The target was a FAS1-like dehydratase domain-containing protein.

Target sequence: MSDEYITEKVRNIIGAQTEWVESTHPVEASEVRRFHQATMDDAPRYWDEQWAATSRYQGLVAPPGFPVHAFRRAAHTPDPLDEMNKPDFDGLSRSFSGLPAVEVPLPRDLNGGYEYELYRYARVGEKVLRQARYKDIVQRDGRSGPMVFVVIEEMYVNEAGEKLLKVTNTQIMR

Starting minibinder sequence: SDSEFSEVRLAVARAIESFLGSPGVSSLDVKVRFKGLDDDEDLDVRIRVEFDEETGRLSVSVKVSR

This is the structural model for those sequences.
């Protein structure tokens, strides 16, 4: 039985990207201090300016994944339940991370998990830039019928364009 | 090491945050991969967060590998 949820329209948005969005302020030492203290993480790279200046980091750095907090709380991270609970103009159209709508007539979204890859710590005093893209959109057959996996990739870079963090989220339409 | 312990704590905090931000699921897998932060050695932290509605128990399973 042919169940072709990966229409040409859906396939054509694979690889779609947002613009690069800059954080509204640089990574601030006070934010880093609050965060590492709340997690009881006393690594000197987060608070000891003298140690950090002579380290391979060449100054204070933020804990892994810190840039996600600045963007996710500021509005760029979709809330799958909010999208599922909102009135939908066509009932079958959903957008993720500011990307084009995925038009699949499967009414439920489930969060399929996250993968975080840390390449480099963000430095205190640097701004962070973020871009999202649809890495892939694929159909799989599950025990409860067909599913569409929407793979969203969010890349975080510093002002020099160096990778800091990549977040891959899989949303499951079923 | 102190660095590895720090990274594991942050990975667990991230996973719990992600689970709480994902209403409607009873479990969530999160993988955090640290690339070359200490002497070219990668660190993989795999976290599974599960909520058992029958018992009301929330459990967090953590696996660390290199």
């Amino acid at each position: 039985m042919s169940d072709e949820y990966i229409t040409e329209k859906v396939r054509n948005i694979i690889g779609a990207q947002t613009e690069w969005v800059e954080s509204t302020h640089p990574v601030e030492a006070s934010e880093v201090r609050r965060f590492h203290q709340a997690t009881m993480d006393d690594a000197p790279r987060y608070w000891d300016e003298q140690w950090a200046a002579t380290s391979r980091y060449q100054g204070l750095v933020a804990p892994p994944g810190f840039p996600v907090h600045a963007f996710r709380r500021a509005a760029h991270t979709p809330d799958p339940l909010d999208e599922m609970n909102k009135p939908d103009f066509d009932g079958l159209s959903r957008s993720f991370s500011g990307l084009p709508a995925v038009e699949v007539p499967l009414p439920r979204d489930l969060n399929g998990g996250y993968e975080y890859e840390l390449y480099r710590y963000a430095r205190v005093g640097e701004k962070v830039l973020r871009q999202a893209r649809y890495k892939d959109i694929v159909q799989r057959d599950g025990r409860s019928g067909p599913m569409v996996f929407v793979v969203i990739e969010e890349m975080y870079v510093n002002e020099a364009g160096e990778k800091l963090l990549k977040v891959t989220n899989t949303q499951i339409m079923r | 090491s102190d660095s590895e312990f720090s990274e594991v704590r942050l990975a667990v905090a991230r996973a719990i945050e992600s689970f709480l931000g994902s209403p409607g699921v009873s479990s969530l897998d999160v993988k955090v991969r640290f690339k070359g932060l200490d002497d070219d050695e990668d660190l993989d932290v795999r976290i599974r967060v599960e909520f058992d509605e029958e018992t009301g128990r929330l459990s967090v399973s953590v696996k660390v590998s290199r």

All structures and binding effects described here came from computational prediction, and none was measured.

## Step 1: L37V

L37V shortened a binder loop leucine that lay against target L118 and Y121 and hydrogen-bonded through its backbone to target R56. The replacement was predicted to be damaging, and the starting design remained the current lead. The variant could not be placed reliably on the target, so poorer packing was only a possible explanation.

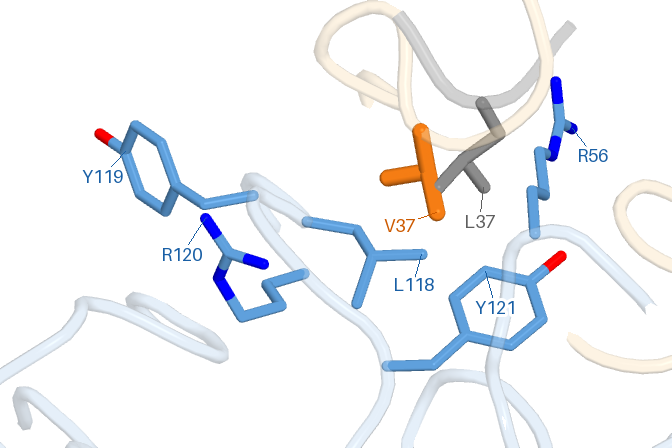
L37V beside target R56, L118 and Y121, with the old side chain gray, the new one orange and target residues blue. In every panel, a dashed line is a polar contact in that particular model; only those that persist from model to model count as bonds in the text.

## Step 2: E7P and E17G

In the binder's helix, E7 had no stable target partner and E17 only grazed target H69. Together, E7P and E17G were predicted to be severely damaging. No dependable complex emerged, perhaps because proline and glycine both tend to destabilize helices.

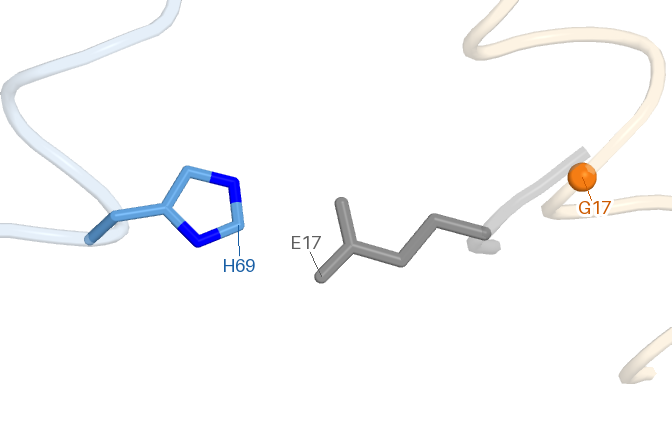
E17G near target H69.

## Step 3: S18G

S18G removed a helix side chain that rested on target Y114 and hydrogen-bonded to Y116. It was predicted to be damaging. Glycine barely reached Y114, and binder K35 lost its packing against target L118. The missing hydroxyl and a more flexible helix probably contributed.

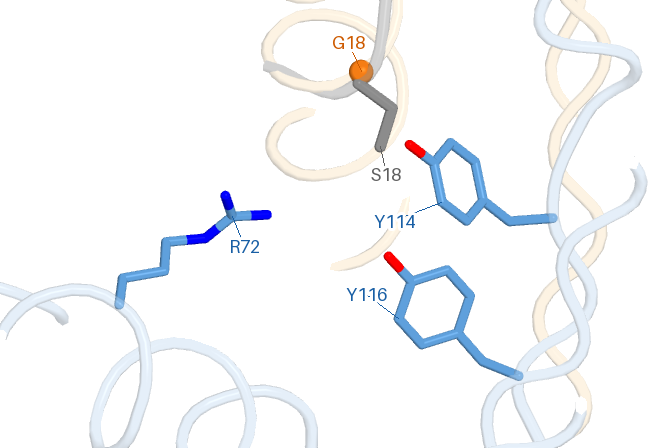
S18G with target R72, Y114 and Y116.

## Step 4: S22L and R33Y

Binder loop residue S22 hydrogen-bonded to target N111, while R33, on the binder strand that paired with the target, formed a salt bridge with target E115 and touched E117. Combining S22L and R33Y was predicted to be highly damaging. Neither new side chain could supply the same polar interaction, but without a reliable bound structure the cause stayed uncertain.

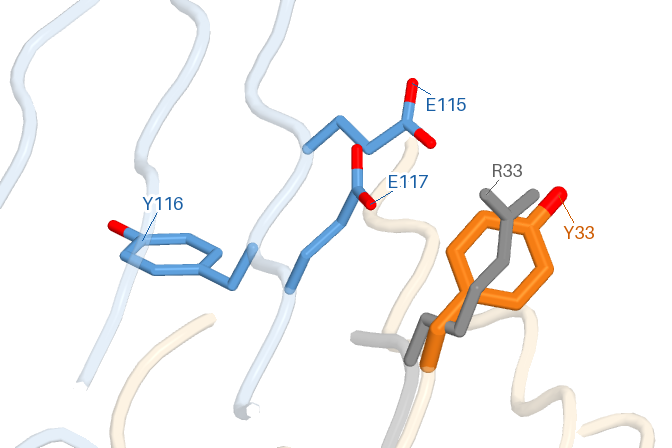
R33Y near target E115, Y116 and E117, with the variant overlaid on the earlier design's pose.

## Step 5: R14I

Helix residue R14 lay against target G65 and Y116, hydrogen-bonding to the G65 backbone and to H69. R14I was predicted to be strongly advantageous and became the current lead. Isoleucine kept only the Y116 packing, while binder R9 traded packing on target M40 for a hydrogen bond to the T39 backbone. A compact hydrophobic group probably suited the aromatic surface better than a long, charged one.

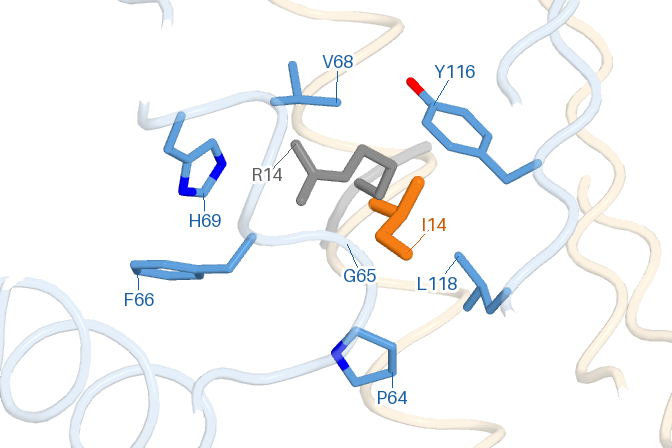
R14I among target P64, G65, H69, Y116 and L118.

## Step 6: F5E and R33K

F5E changed a helix residue with no lasting target contact, and R33K changed the arginine that touched target E117 and formed a salt bridge with E115. Predicted to be advantageous, the pair was carried forward. Lysine reproduced the arginine's interactions and binder E5 found no partner, so the contacts did not explain the gain.

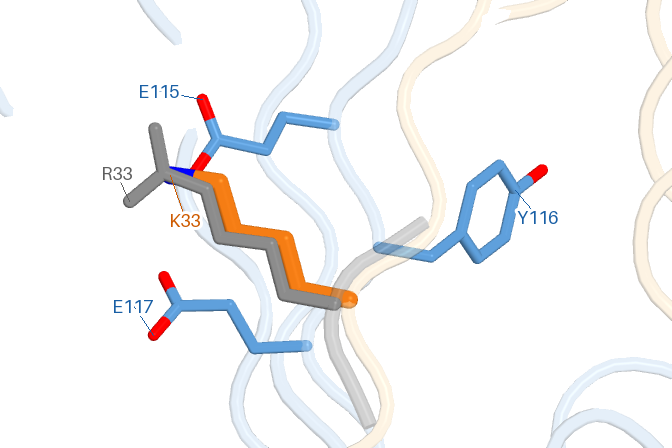
R33K opposite target E115, Y116 and E117.

## Step 7: S6N and L28Y

Binder helix residue S6 hydrogen-bonded to target D41, and strand residue L28 sat against target N111, G113 and Y114. S6N with L28Y was predicted to be very damaging. Asparagine only brushed target R45, tyrosine lost N111, and helix contacts shifted, with binder L10 leaving target F35 and P63. Either larger side chain may have disturbed the fit.

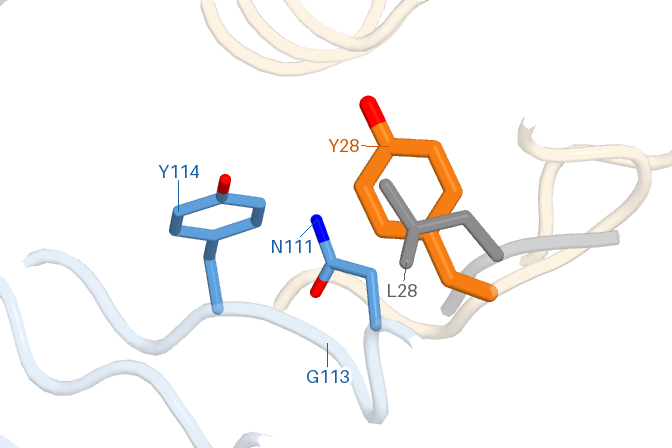
L28Y beside target N111, G113 and Y114.

## Step 8: R9M and S22F

R9M and S22F replaced two binder hydrogen-bond donors, helix R9 to the target M40 backbone and loop S22 to target N111. This step was predicted to be severely damaging. Methionine made no steady contact, and phenylalanine touched N111 without bonding to it. The helix gained some packing and lost some, which apparently did not make up for the missing hydrogen bonds.

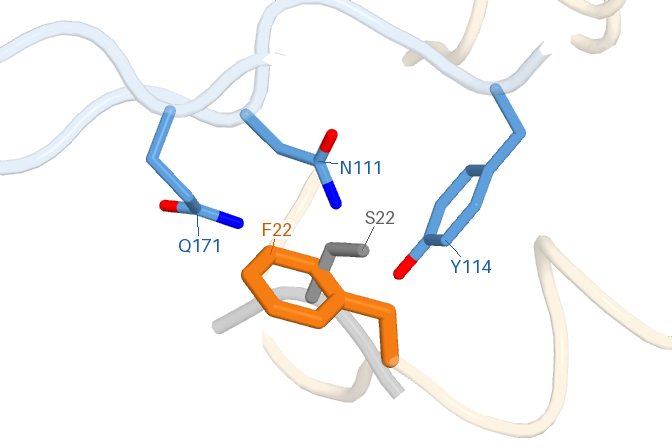
S22F near target N111, Y114 and Q171.

## Step 9: K33R and L37V

In the current lead, K33 contacted target E115 and E117, and L37 nestled among target P64, Y119, R120 and Y121. K33R plus L37V was predicted to be strongly damaging. Valine lost steady contact, and the salt bridges from binder positions 33 and 38 to target E115 and R56 disappeared, as did binder R9's bond to target M40. A loosened loop may have contributed.

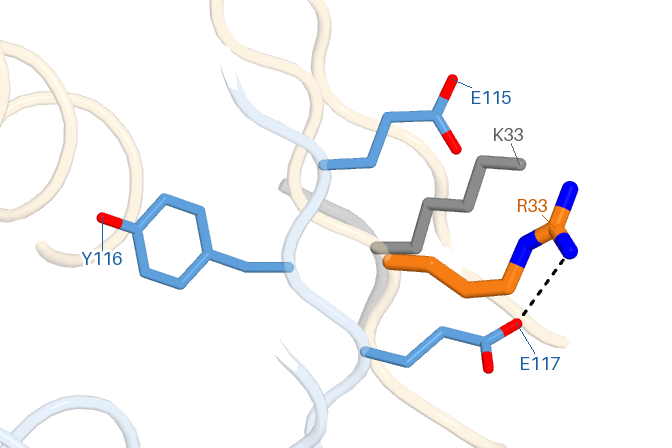
K33R with target E115, Y116 and E117.

## Step 10: E17R and L37V

E17R reversed the charge of a helix residue that now hydrogen-bonded to target H69, while L37V again shortened the leucine beside target Y119 and Y121. The pair was predicted to be tolerated, with no clear gain, and was not kept. Arginine lay on target F35 and H69, close to the like charge of R72. This time valine reached target L118, Y119 and Y121, suggesting that its effect depended on the rest of the binder.

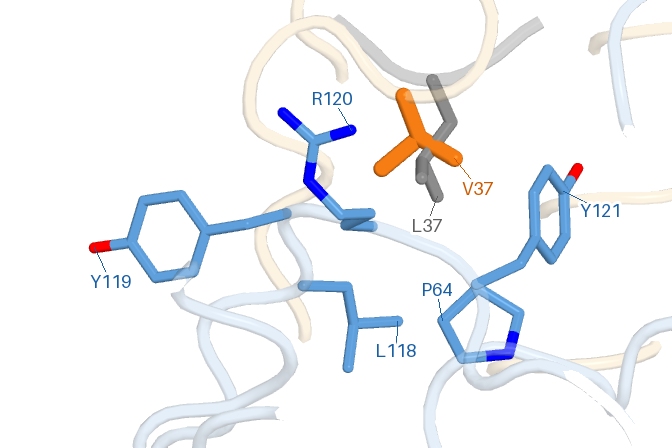
L37V among target P64, L118, Y119, R120 and Y121.

## Step 11: D29N and D38Q

Binder strand residue D29 paired through its backbone with target Y114. Loop residue D38 formed salt bridges with target R45 and R56 and hydrogen bonds with Y57 and Y121. D29N with D38Q was predicted to be neutral, leaving the current lead in place. The backbone pairing survived, and glutamine contacted target R56, R120 and Y121. A new salt bridge from binder D40 to target R56 may have compensated for the lost charge.

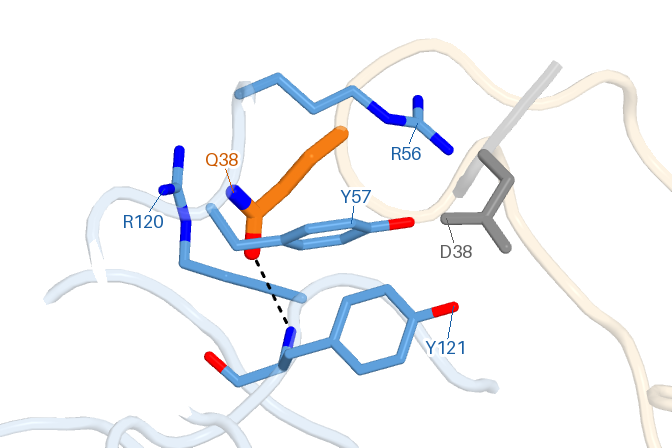
D38Q near target R56, Y57, R120 and Y121, with the old binder overlaid on the new pose.

## Step 12: L10Q and K35H

Helix residue L10 rested on target F35, P63 and P64, and strand residue K35 on target L118 and Y119. L10Q and K35H were jointly predicted to be advantageous, and both entered the current lead. Glutamine retained the proline contacts and hydrogen-bonded to target T39 and D41, while histidine added packing and a hydrogen bond with target E117. These polar bonds plausibly helped, though neither replacement was tested alone.

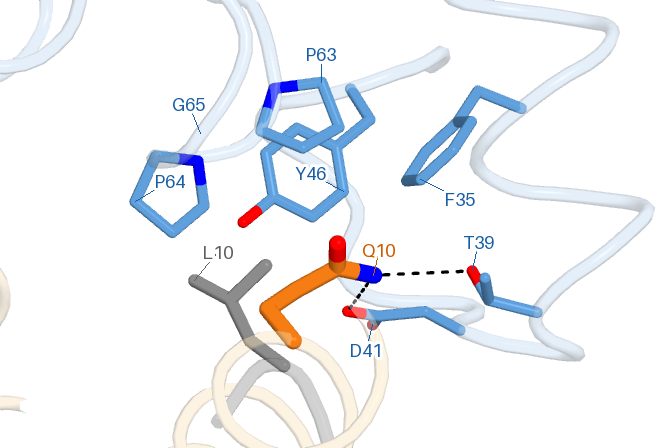
L10Q among target F35, T39, D41, P63 and P64.

## Step 13: K33R

K33R alone replaced the strand lysine that lay across target E115 and E117 and formed a salt bridge with E115. It was predicted to be tolerated but no better, so lysine stayed. Arginine lost those side-chain contacts yet kept the backbone bonds to target Y116 and L118, which probably mattered more here.

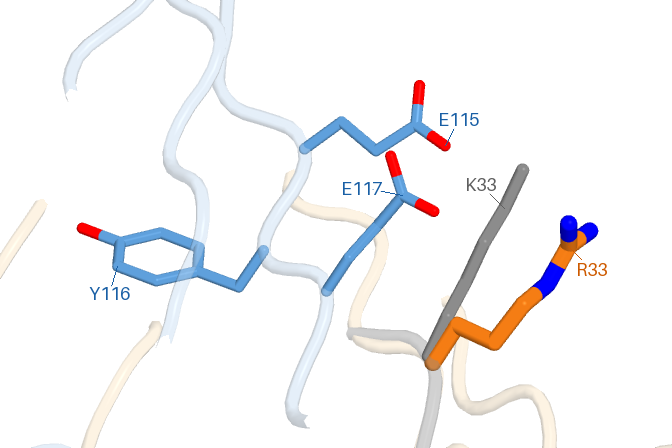
K33R beside target E115, Y116 and E117.

## Step 14: L28Y and K31E

On the binder strand, L28 touched target N111 and Y114, and K31 leaned on target E115. Introducing L28Y and K31E was predicted to be highly damaging. Tyrosine again lost N111, and glutamate, although still paired through its backbone, brought a negative charge next to E115. Repulsion, a poorly fitting ring or both could have been responsible.

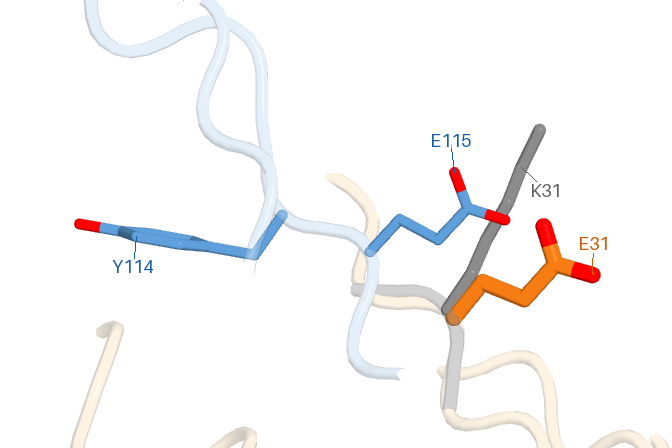
K31E next to target Y114 and E115.

## Step 15: Q10M and L37Y

Q10M replaced the helix glutamine bonded to target T39 and D41, and L37Y enlarged the loop leucine touching target L118, Y119 and Y121. The combination was predicted to be damaging. Both new residues packed extensively, methionine reaching target F35, H36 and Y46 and tyrosine reaching R56 and Y57. However, the glutamine's hydrogen bonds vanished, along with salt bridges to target E115 and R45, and these losses may have outweighed the added packing.

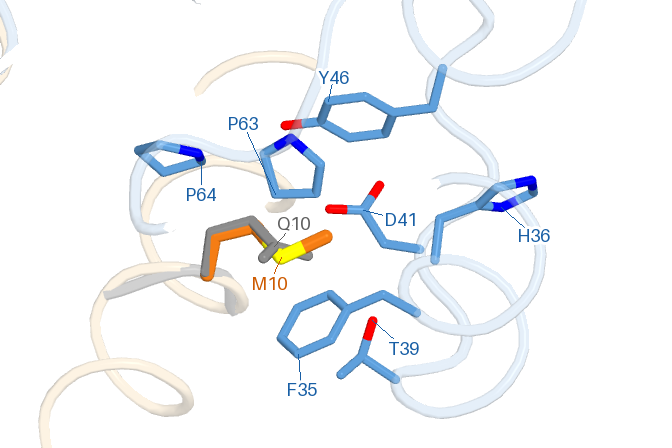
Q10M among target F35, H36, T39, D41 and Y46.

## Step 16: V30I

V30I slightly enlarged a strand residue resting on target Y116. The replacement was predicted to be neutral and was not adopted. Isoleucine touched the same tyrosine, so its extra carbon apparently added little.

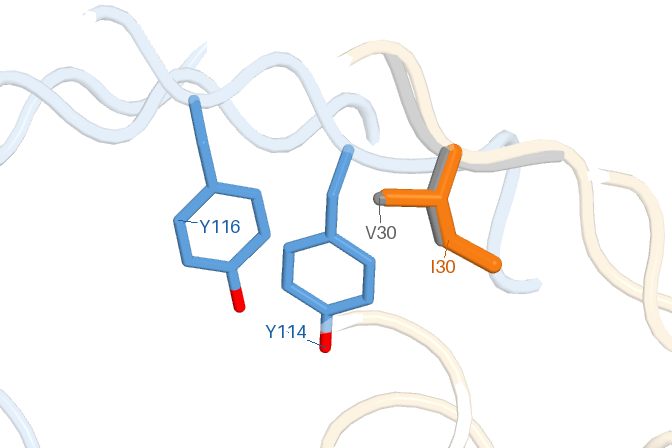
V30I beside target Y114 and Y116.

## Step 17: K33R and R46Y

K33R again replaced the lysine contacting target E115 and E117, while R46Y changed a residue on the binder's second strand that had no stable target partner. Predicted to be tolerated without benefit, the pair was left out. Arginine kept only its backbone bonds, as in step 13, and tyrosine made no lasting contact, consistent with the lack of change.

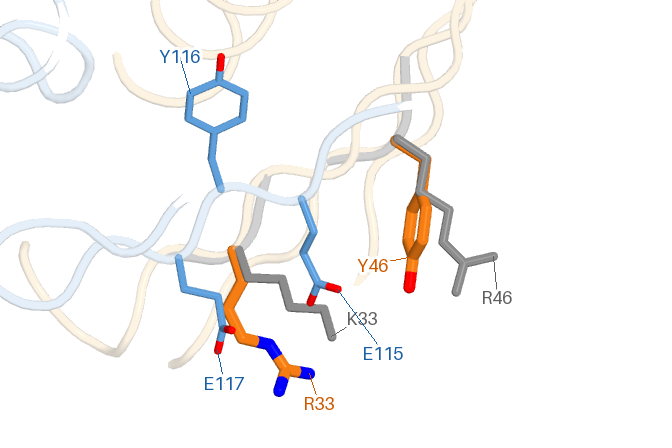
The K33R and R46Y variant near target E115, Y116 and E117.

## The best design and what the predictions favored

The best design came from step 12 and carried F5E, L10Q, R14I, R33K and K35H. It was predicted to be far better than the start, with a confidently modelled interface.

Final sequence: SDSEESEVRQAVAIAIESFLGSPGVSSLDVKVKFHGLDDDEDLDVRIRVEFDEETGRLSVSVKVSR

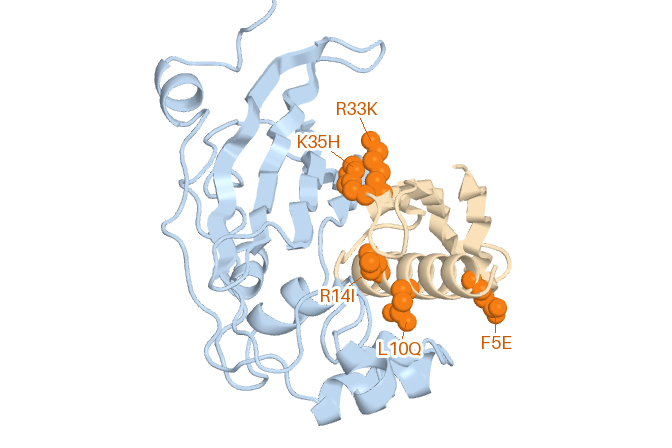
The whole final complex, with the target pale blue, the binder pale orange and side chains that differ from the start as orange spheres.

The predictions favored a binder strand whose positions 29, 31, 33 and 35 paired with the backbone of target Y114, Y116 and L118. Facing the acidic target residues E115 and E117, the best design had lysine at 31 and 33 and histidine at 35, although arginine could serve at 33. Hydrophobic binder residues L28, V30, V32 and F34 covered the target strand, and leucine was the most dependable choice at loop position 37. Nearby, acidic binder D38 and D40 met target R45 and R56, with some room for substitution at 38.

On the helix, the clearest preference was for isoleucine over arginine at 14, against target Y116. Elsewhere, the favored designs kept side chains able to hydrogen-bond: binder S6, R9 and Q10 toward the target's T39 to D41 stretch, S18 toward target Y116 and loop S22 toward target N111.

The predictions argued against glycine at binder position 18. Less certainly, because the replacements came in pairs, they also argued against other helix-breaking residues, bulky groups at 22, tyrosine at 28, a negative charge at 31, and trading polar bonds for more hydrophobic bulk at 9 or 10.